The target was the GST C-terminal domain of the putative glutathione S-transferase C1183.02 from Schizosaccharomyces pombe.

Target sequence: NEVEEAEMLKWMCFINFDIVTPQNVRPWVGMFRGNIPYEEKPFKESATRAIDSLKIPNELVKDRTYLVGDRFTLADLFFGSLLRIFFNSIIDEKTRKELPHLTRYYITMFHQAKLETYFPLELPLTVT

Starting minibinder sequence: SSYYLDDYSPEELKKIFLKTEKAFDKFFTVFDIVISKNPDELTDEELEEFFEAHAEIMEAALDQ

Predicted complex (target, then binder):
């Protein structure tokens, strides 16, 4: 319905404009992907900012399985596709313990979307 | 509506997921190459490119 569709778009905008920001994604993403030379200090500082920004959605998903109502929507798949990038790169075991609700949300979404059939669920123990 | 994914097959979900992930991947690649390492000093042009890249991500997800 229109209310749920508006809520879906609101979540997708939040993700795009509050999580995927210049402050949160660079330079660590470029370093991790091999597009620019690795430098430890700027990598860790930017990764820390990204992880800090995830504390807000970590609390927002504390008591819910899906972002919108009780249904799997495009908002969940959209967020999951972004989260896979973060969880496969800068979110290690220590950080997952700091983001327990988001970690549970991500793993649940990954299994409900049947993505393990096509992609390994990669949860690194440590981030270098 | 097209936004509800309850009845989508795993293959359909994979397709949307991959398209969306590729859009994020393209965005990060363009972003790393085009803009400065200091995010607080982005120009108006860089901000426009940033928002256009986000629009592409949204379109990839919405187009299925």

All structures and binding effects were computed rather than measured, and these predictions may be mistaken.

## Round 1: F24Y

F24Y added a hydroxyl to Phe24, which lay in the binder's first helix against target residues Phe78, Leu82 and Ile85. In this variant, the binder's predicted hold on the target was essentially unchanged, and the starting design remained the incumbent, the best design so far. Tyrosine kept the same partners, probably because the aromatic ring was preserved.

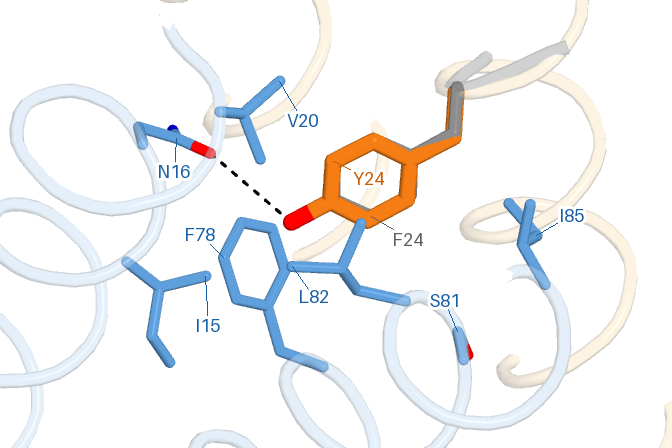
F24Y, with the old side chain in gray, the new one in orange, and target residues including Phe78, Leu82 and Ile85 in blue. Here and below, any dashes link polar atoms that lie close in one sampled model; only those that persist from model to model count as bonds in the text.

## Round 2: F24E + F27P

F24E + F27P replaced the same ring together with the binder's Phe27, which touched target Val20 one helical turn further on. When the pair was introduced, the computed verdict for binding was impairment, and the incumbent stayed. The variant could not be placed reliably on the target. A charge in a hydrophobic site and a proline within a helix were both plausible causes, but their effects could not be separated.

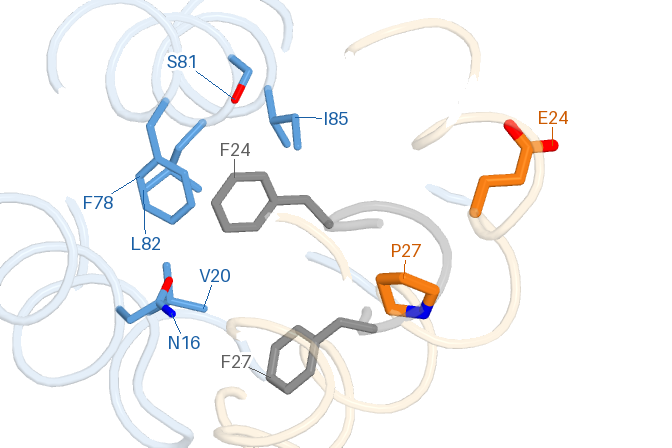
F24E + F27P laid onto the earlier design's pose, near target Val20, Phe78, Leu82 and Ile85.

## Round 3: L13M

L13M altered a first-helix leucine that rested against target Phe72 and Ala113. With methionine swapped in, the design was predicted to bind much like the incumbent, which was retained. Methionine met the same target residues, suggesting that one hydrophobic side chain could stand in for another of similar size.

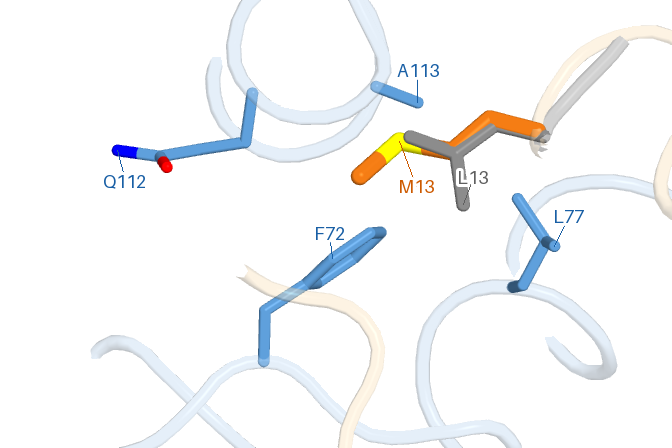
L13M beside target Phe72, Leu77, Gln112 and Ala113.

## Round 4: L62F

L62F enlarged a leucine near the end of the second helix, where it contacted target Met12 and Leu74. The mutation seemed not to matter for predicted binding and was not kept. The ring preserved those contacts and also reached target Leu9, but the added surface apparently brought little benefit.

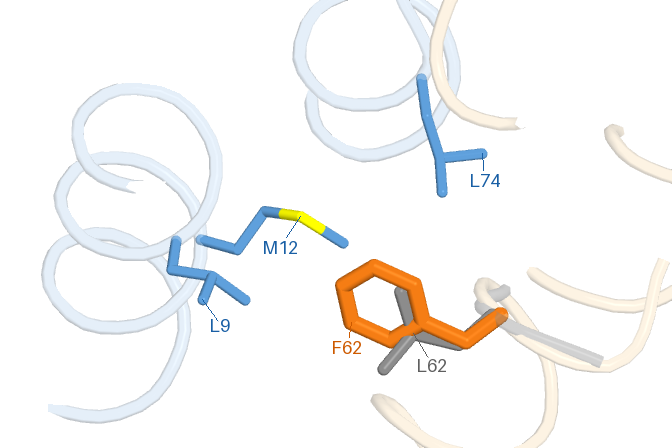
L62F beside target Leu9, Met12 and Leu74.

## Round 5: N38R + L62F

N38R + L62F combined the previous mutation with a change in the loop between the binder's helices, where Asn38 grazed target Arg26. Modelling suggested that the pair loosened binding relative to the incumbent, and both were discarded. No dependable bound arrangement emerged. Because L62F alone had been neutral, suspicion fell on N38R or on the combination; the new arginine may have been repelled by target Arg26.

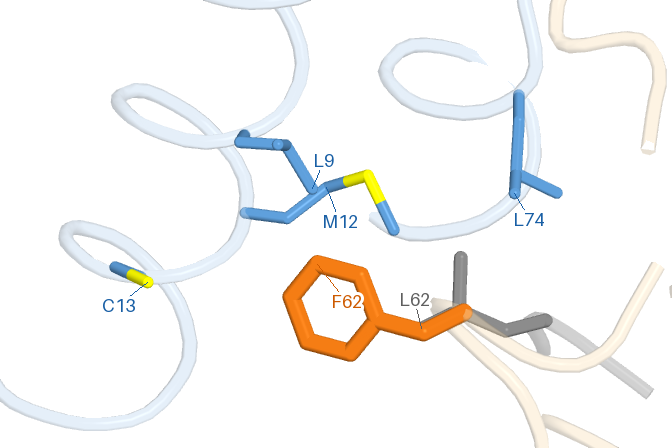
The L62F mutation of this pair, with target Leu9, Met12, Cys13 and Leu74.

## Round 6: F31Q

F31Q put a polar amide late in the first helix, in place of a ring that leaned on target Pro22 and Val25. The binder bearing F31Q outperformed the incumbent in the predictions and took its place. Glutamine lay against target Arg26, while hydrogen bonds appeared elsewhere, from binder Glu11 to target Tyr118 and from binder His54 to target Asn16. A flexible polar side chain may have suited the arginine's surroundings better, although the distant changes could also have contributed.

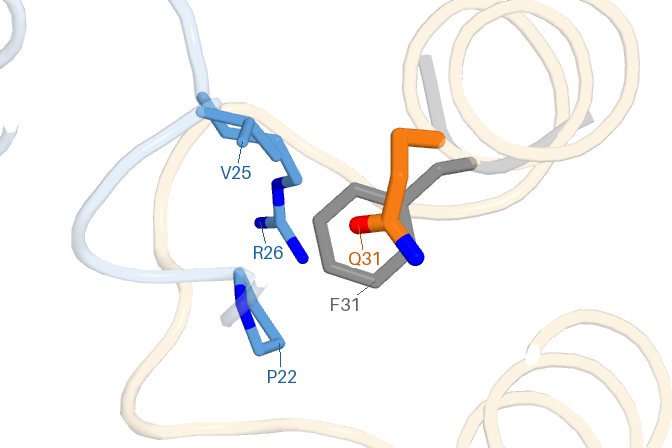
F31Q beside target Pro22, Val25 and Arg26.

## Round 7: L13E

L13E placed an acidic side chain where the binder's Leu13 met target Phe72 and Ala113. In this variant, the modelled hold on the target was weaker, so the F31Q design remained the incumbent. The bound position was too uncertain for contacts to be assigned. Since methionine had been tolerated here, the likely cost was that of pressing a charge against a nonpolar surface.

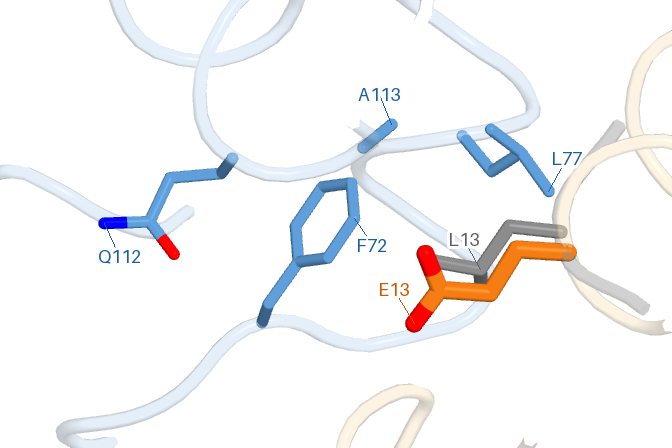
L13E with target Phe72, Leu77, Gln112 and Ala113.

## Round 8: H54N

H54N replaced a second-helix histidine that hydrogen-bonded to target Asn16 and the backbone of Val20, and also lay against Phe17. Once it was introduced, the predicted verdict for binding was improvement, and H54N joined F31Q in the incumbent. Asparagine only brushed target Asn16 and Phe17, while binder Phe24 gained contact with target Ser81. The thinner local contacts did not explain the gain, though a smaller polar residue may have let the helices settle more comfortably.

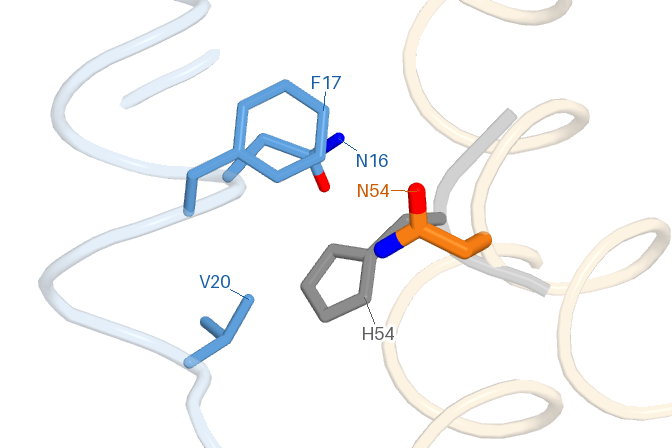
H54N beside target Asn16, Phe17 and Val20.

## Round 9: L5V + L13V

L5V + L13V shortened two binder leucines. Leu5, in the N-terminal loop, shared a backbone hydrogen bond with target Phe72 and nestled against Phe72, Thr73, Leu74 and Leu77, while binder Leu13 touched target Phe72 and Ala113. With both valines swapped in, the design ended up a far stronger predicted binder and became the incumbent.

Binder Val5 kept the leucine's contacts, and Val13 exchanged target Phe72 for Leu77 while retaining Ala113. Elsewhere, binder Ile16 reached target Leu74, binder Phe17 reached target Met109, and binder Asp32 formed a salt bridge with target Arg26. Some N-terminal contacts disappeared, including the salt bridge from binder Asp6 to target Arg71. Shorter hydrophobic side chains may have seated the first helix more snugly, but neither mutation could be credited alone.

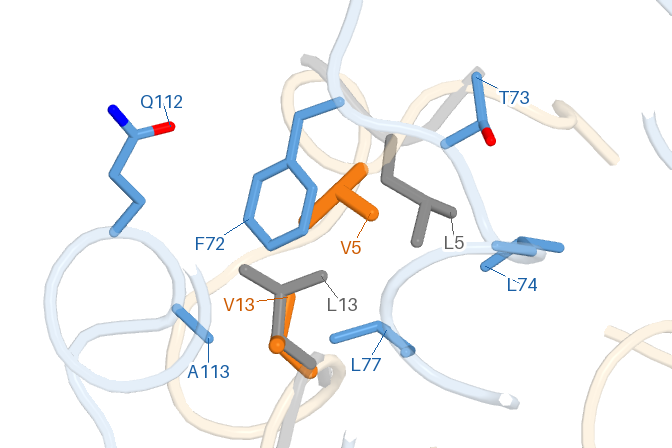
L5V + L13V with target Phe72, Thr73, Leu74, Leu77 and Ala113.

## Round 10: T29D

T29D introduced a negative charge at a first-helix threonine that had no persistent contact with the target. The mutation seemed to hurt predicted binding and was set aside. Aspartate formed a salt bridge with target Arg33 and a hydrogen bond with target Asn35, but contacts around target Arg26 shifted, and its hydrogen bond with binder Ser36 was lost. The new polar pairings may not have repaid that disturbance and the cost of shedding water.

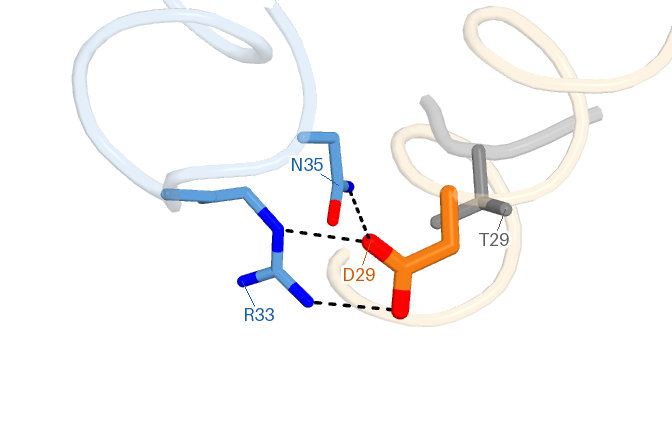
T29D beside target Arg33 and Asn35.

## Round 11: A61V

A61V enlarged a second-helix alanine that touched target Phe78. The modelled complex suggested looser binding than with the incumbent, which was kept. Valine additionally reached target Met12 and Leu74, but binder Ile16 lost target Leu74 and binder Phe24 lost target Ile15. The extra bulk may have displaced neighbouring packing, and valine is also less suited to a helix than alanine.

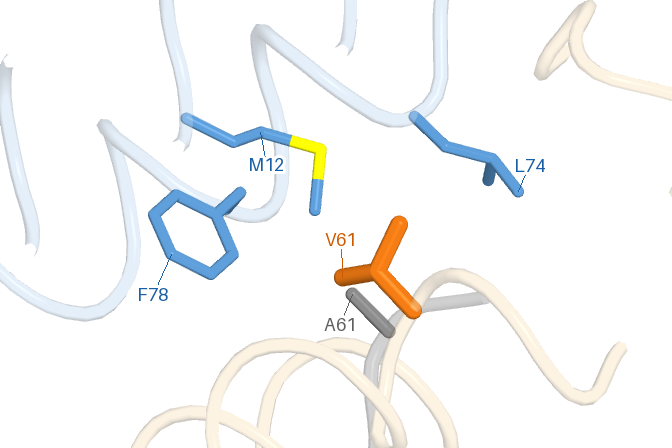
A61V beside target Met12, Leu74 and Phe78.

## Round 12: A61L

A61L put a longer side chain at the same alanine, facing target Phe78. The binder bearing A61L underperformed the incumbent by a wide margin in the predictions and was dropped. Leucine also contacted target Met12, Leu74 and Phe78, while polar contacts along the first helix rearranged: binder Gln31 lost a hydrogen bond it had acquired with the backbone of target Val20, and binder Asp32 switched from target Arg26 to Arg33. As leucine forms helices readily, crowding was the more likely explanation.

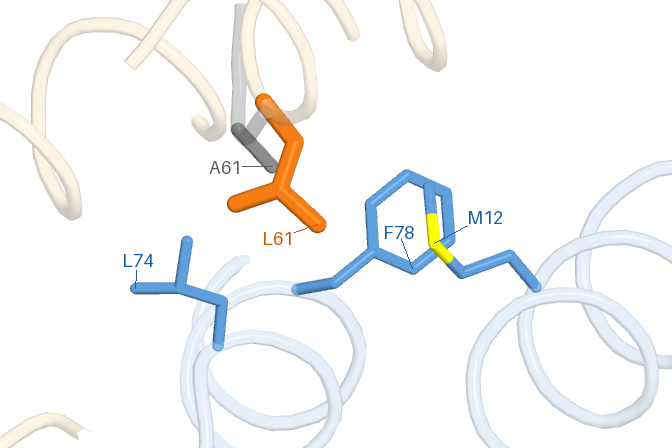
A61L beside target Met12, Leu74 and Phe78.

## Round 13: T20L

T20L replaced a threonine midway along the first helix, in contact with target Phe78 and Ser81. In this variant, the computed hold on the target was weaker, and the incumbent stood. Leucine kept target Phe78 but traded Ser81 for Leu77, and binder Glu21 lost contact with target Ile85. The site appeared to suit the compact threonine better than a larger, more hydrophobic residue.

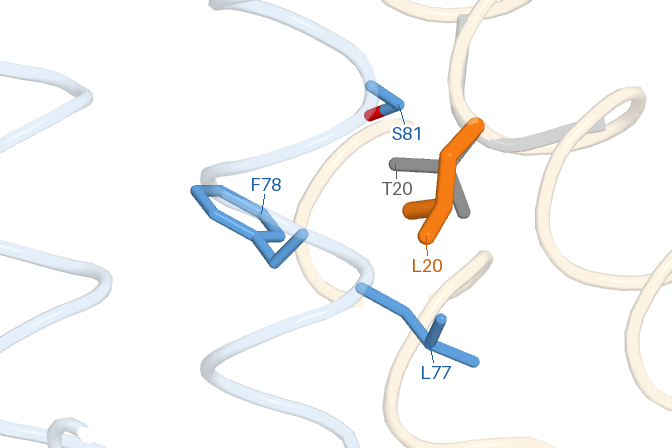
T20L beside target Leu77, Phe78 and Ser81.

## Round 14: F24Y

F24Y was now made in an incumbent whose Phe24 sat among target Ile15, Val20, Phe78 and Leu82. When it was introduced, the predicted verdict for binding was severe impairment, and phenylalanine was retained. Tyrosine hydrogen-bonded to target Asn16 and lay against Phe78, Leu82 and Ile85, giving up Ile15 and Val20. Binder Gln31, Asp32 and Ser36 lost their polar links to target Val20 and Arg26. The same mutation had been neutral in round 1, so the intervening changes had probably seated the ring where a hydroxyl no longer fitted without rearrangement.

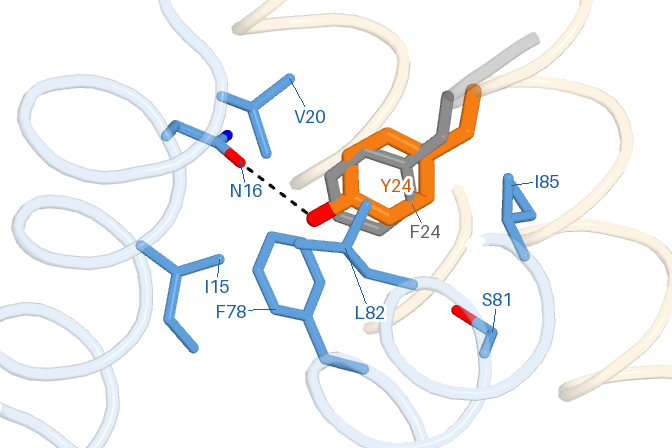
F24Y among target Ile15, Asn16, Val20, Phe78, Leu82 and Ile85.

## Round 15: I16D

I16D substituted a short acidic side chain for a first-helix isoleucine that covered target Leu74 and Leu77. With aspartate swapped in, the design ended up a far weaker predicted binder and was rejected. The new residue scarcely reached target Leu77, and binder Val13 lost that contact too. Salt bridges from binder Asp6 and Asp7 to target Arg71 appeared, but seemingly could not offset the loss of hydrophobic packing and a charge placed beside leucines.

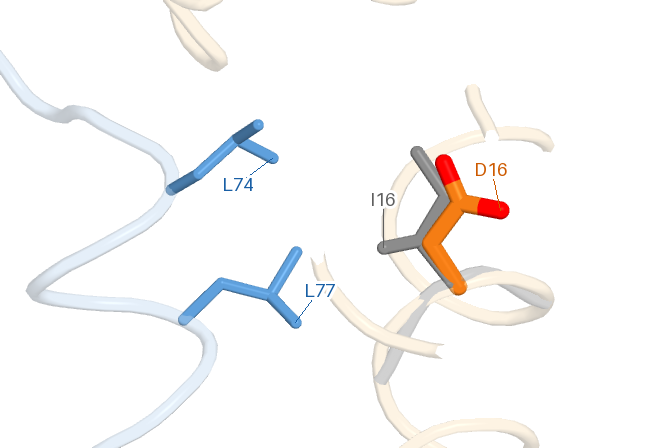
I16D beside target Leu74 and Leu77.

## Round 16: A61S

A61S added a hydroxyl to the binder's Ala61, next to target Phe78. The mutation seemed to hurt modelled binding, leaving the incumbent in place. Serine made only glancing contact with target Met12, Leu74 and Phe78, and binder Leu62 parted from target Leu74. Taken with valine and leucine, this suggested that the position needed a side chain both small and nonpolar.

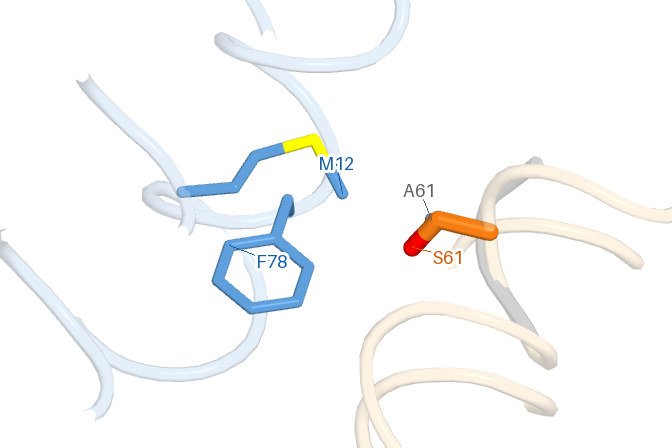
A61S beside target Met12 and Phe78.

## The final design and the target's preferences

The best design overall arose in round 9 and carried L5V + L13V + F31Q + H54N. It was predicted to bind far better than the starting design, and its interface was modelled with confidence.

Final sequence: SSYYVDDYSPEEVKKIFLKTEKAFDKFFTVQDIVISKNPDELTDEELEEFFEANAEIMEAALDQ

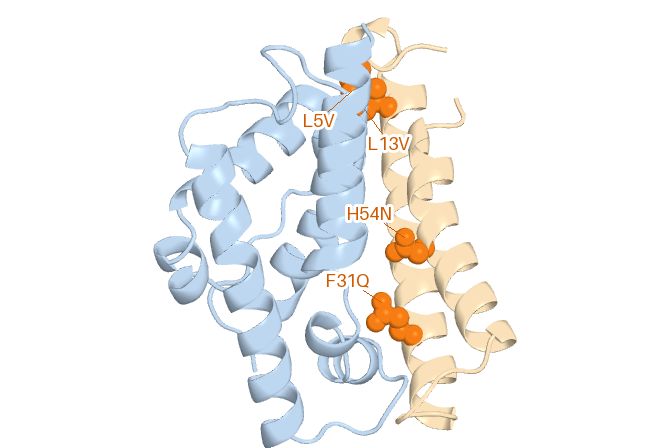
The final complex, with the target in pale blue, the binder in pale orange and the side chains that differ from the start as orange spheres.

The predictions favored a closely fitted hydrophobic face, carried mainly by the first helix. Binder Phe17 lay against target Met109, Leu115 and Phe119, while binder Phe24, Phe27 and Phe28 covered the surface around target Val20, Phe78 and Leu82. Of these aromatic positions, only 24 was varied alone, and there phenylalanine was preferred in the final setting. Near target Leu74 and Leu77, the favored binder residues were valines at 5 and 13, tested as a pair, and isoleucine at 16. Beside target Phe78, the models preferred a compact threonine at binder position 20 and alanine at 61.

Around this core, the predictions favored neutral amides over rings at binder positions 31 and 54, which in the final model hydrogen-bonded to the backbone of target Val20 and to target Asn16, respectively. Binder Tyr3 and Val5 paired their backbones with target Leu74 and Phe72. Binder Glu21, Asp25 and Asp32 met target Arg84, Arg33 and Arg26, although those acidic residues were never mutated.

The predictions argued against acidic residues at binder positions 13, 16 and 29, extra bulk at 20 and 61, and a hydroxyl at 61 or, in the final setting, at 24. Less directly, they disfavored arginine at 38 and the combination of glutamate at 24 with proline at 27. Overall, they favored side chains that fitted the available space over those that simply touched more of the target.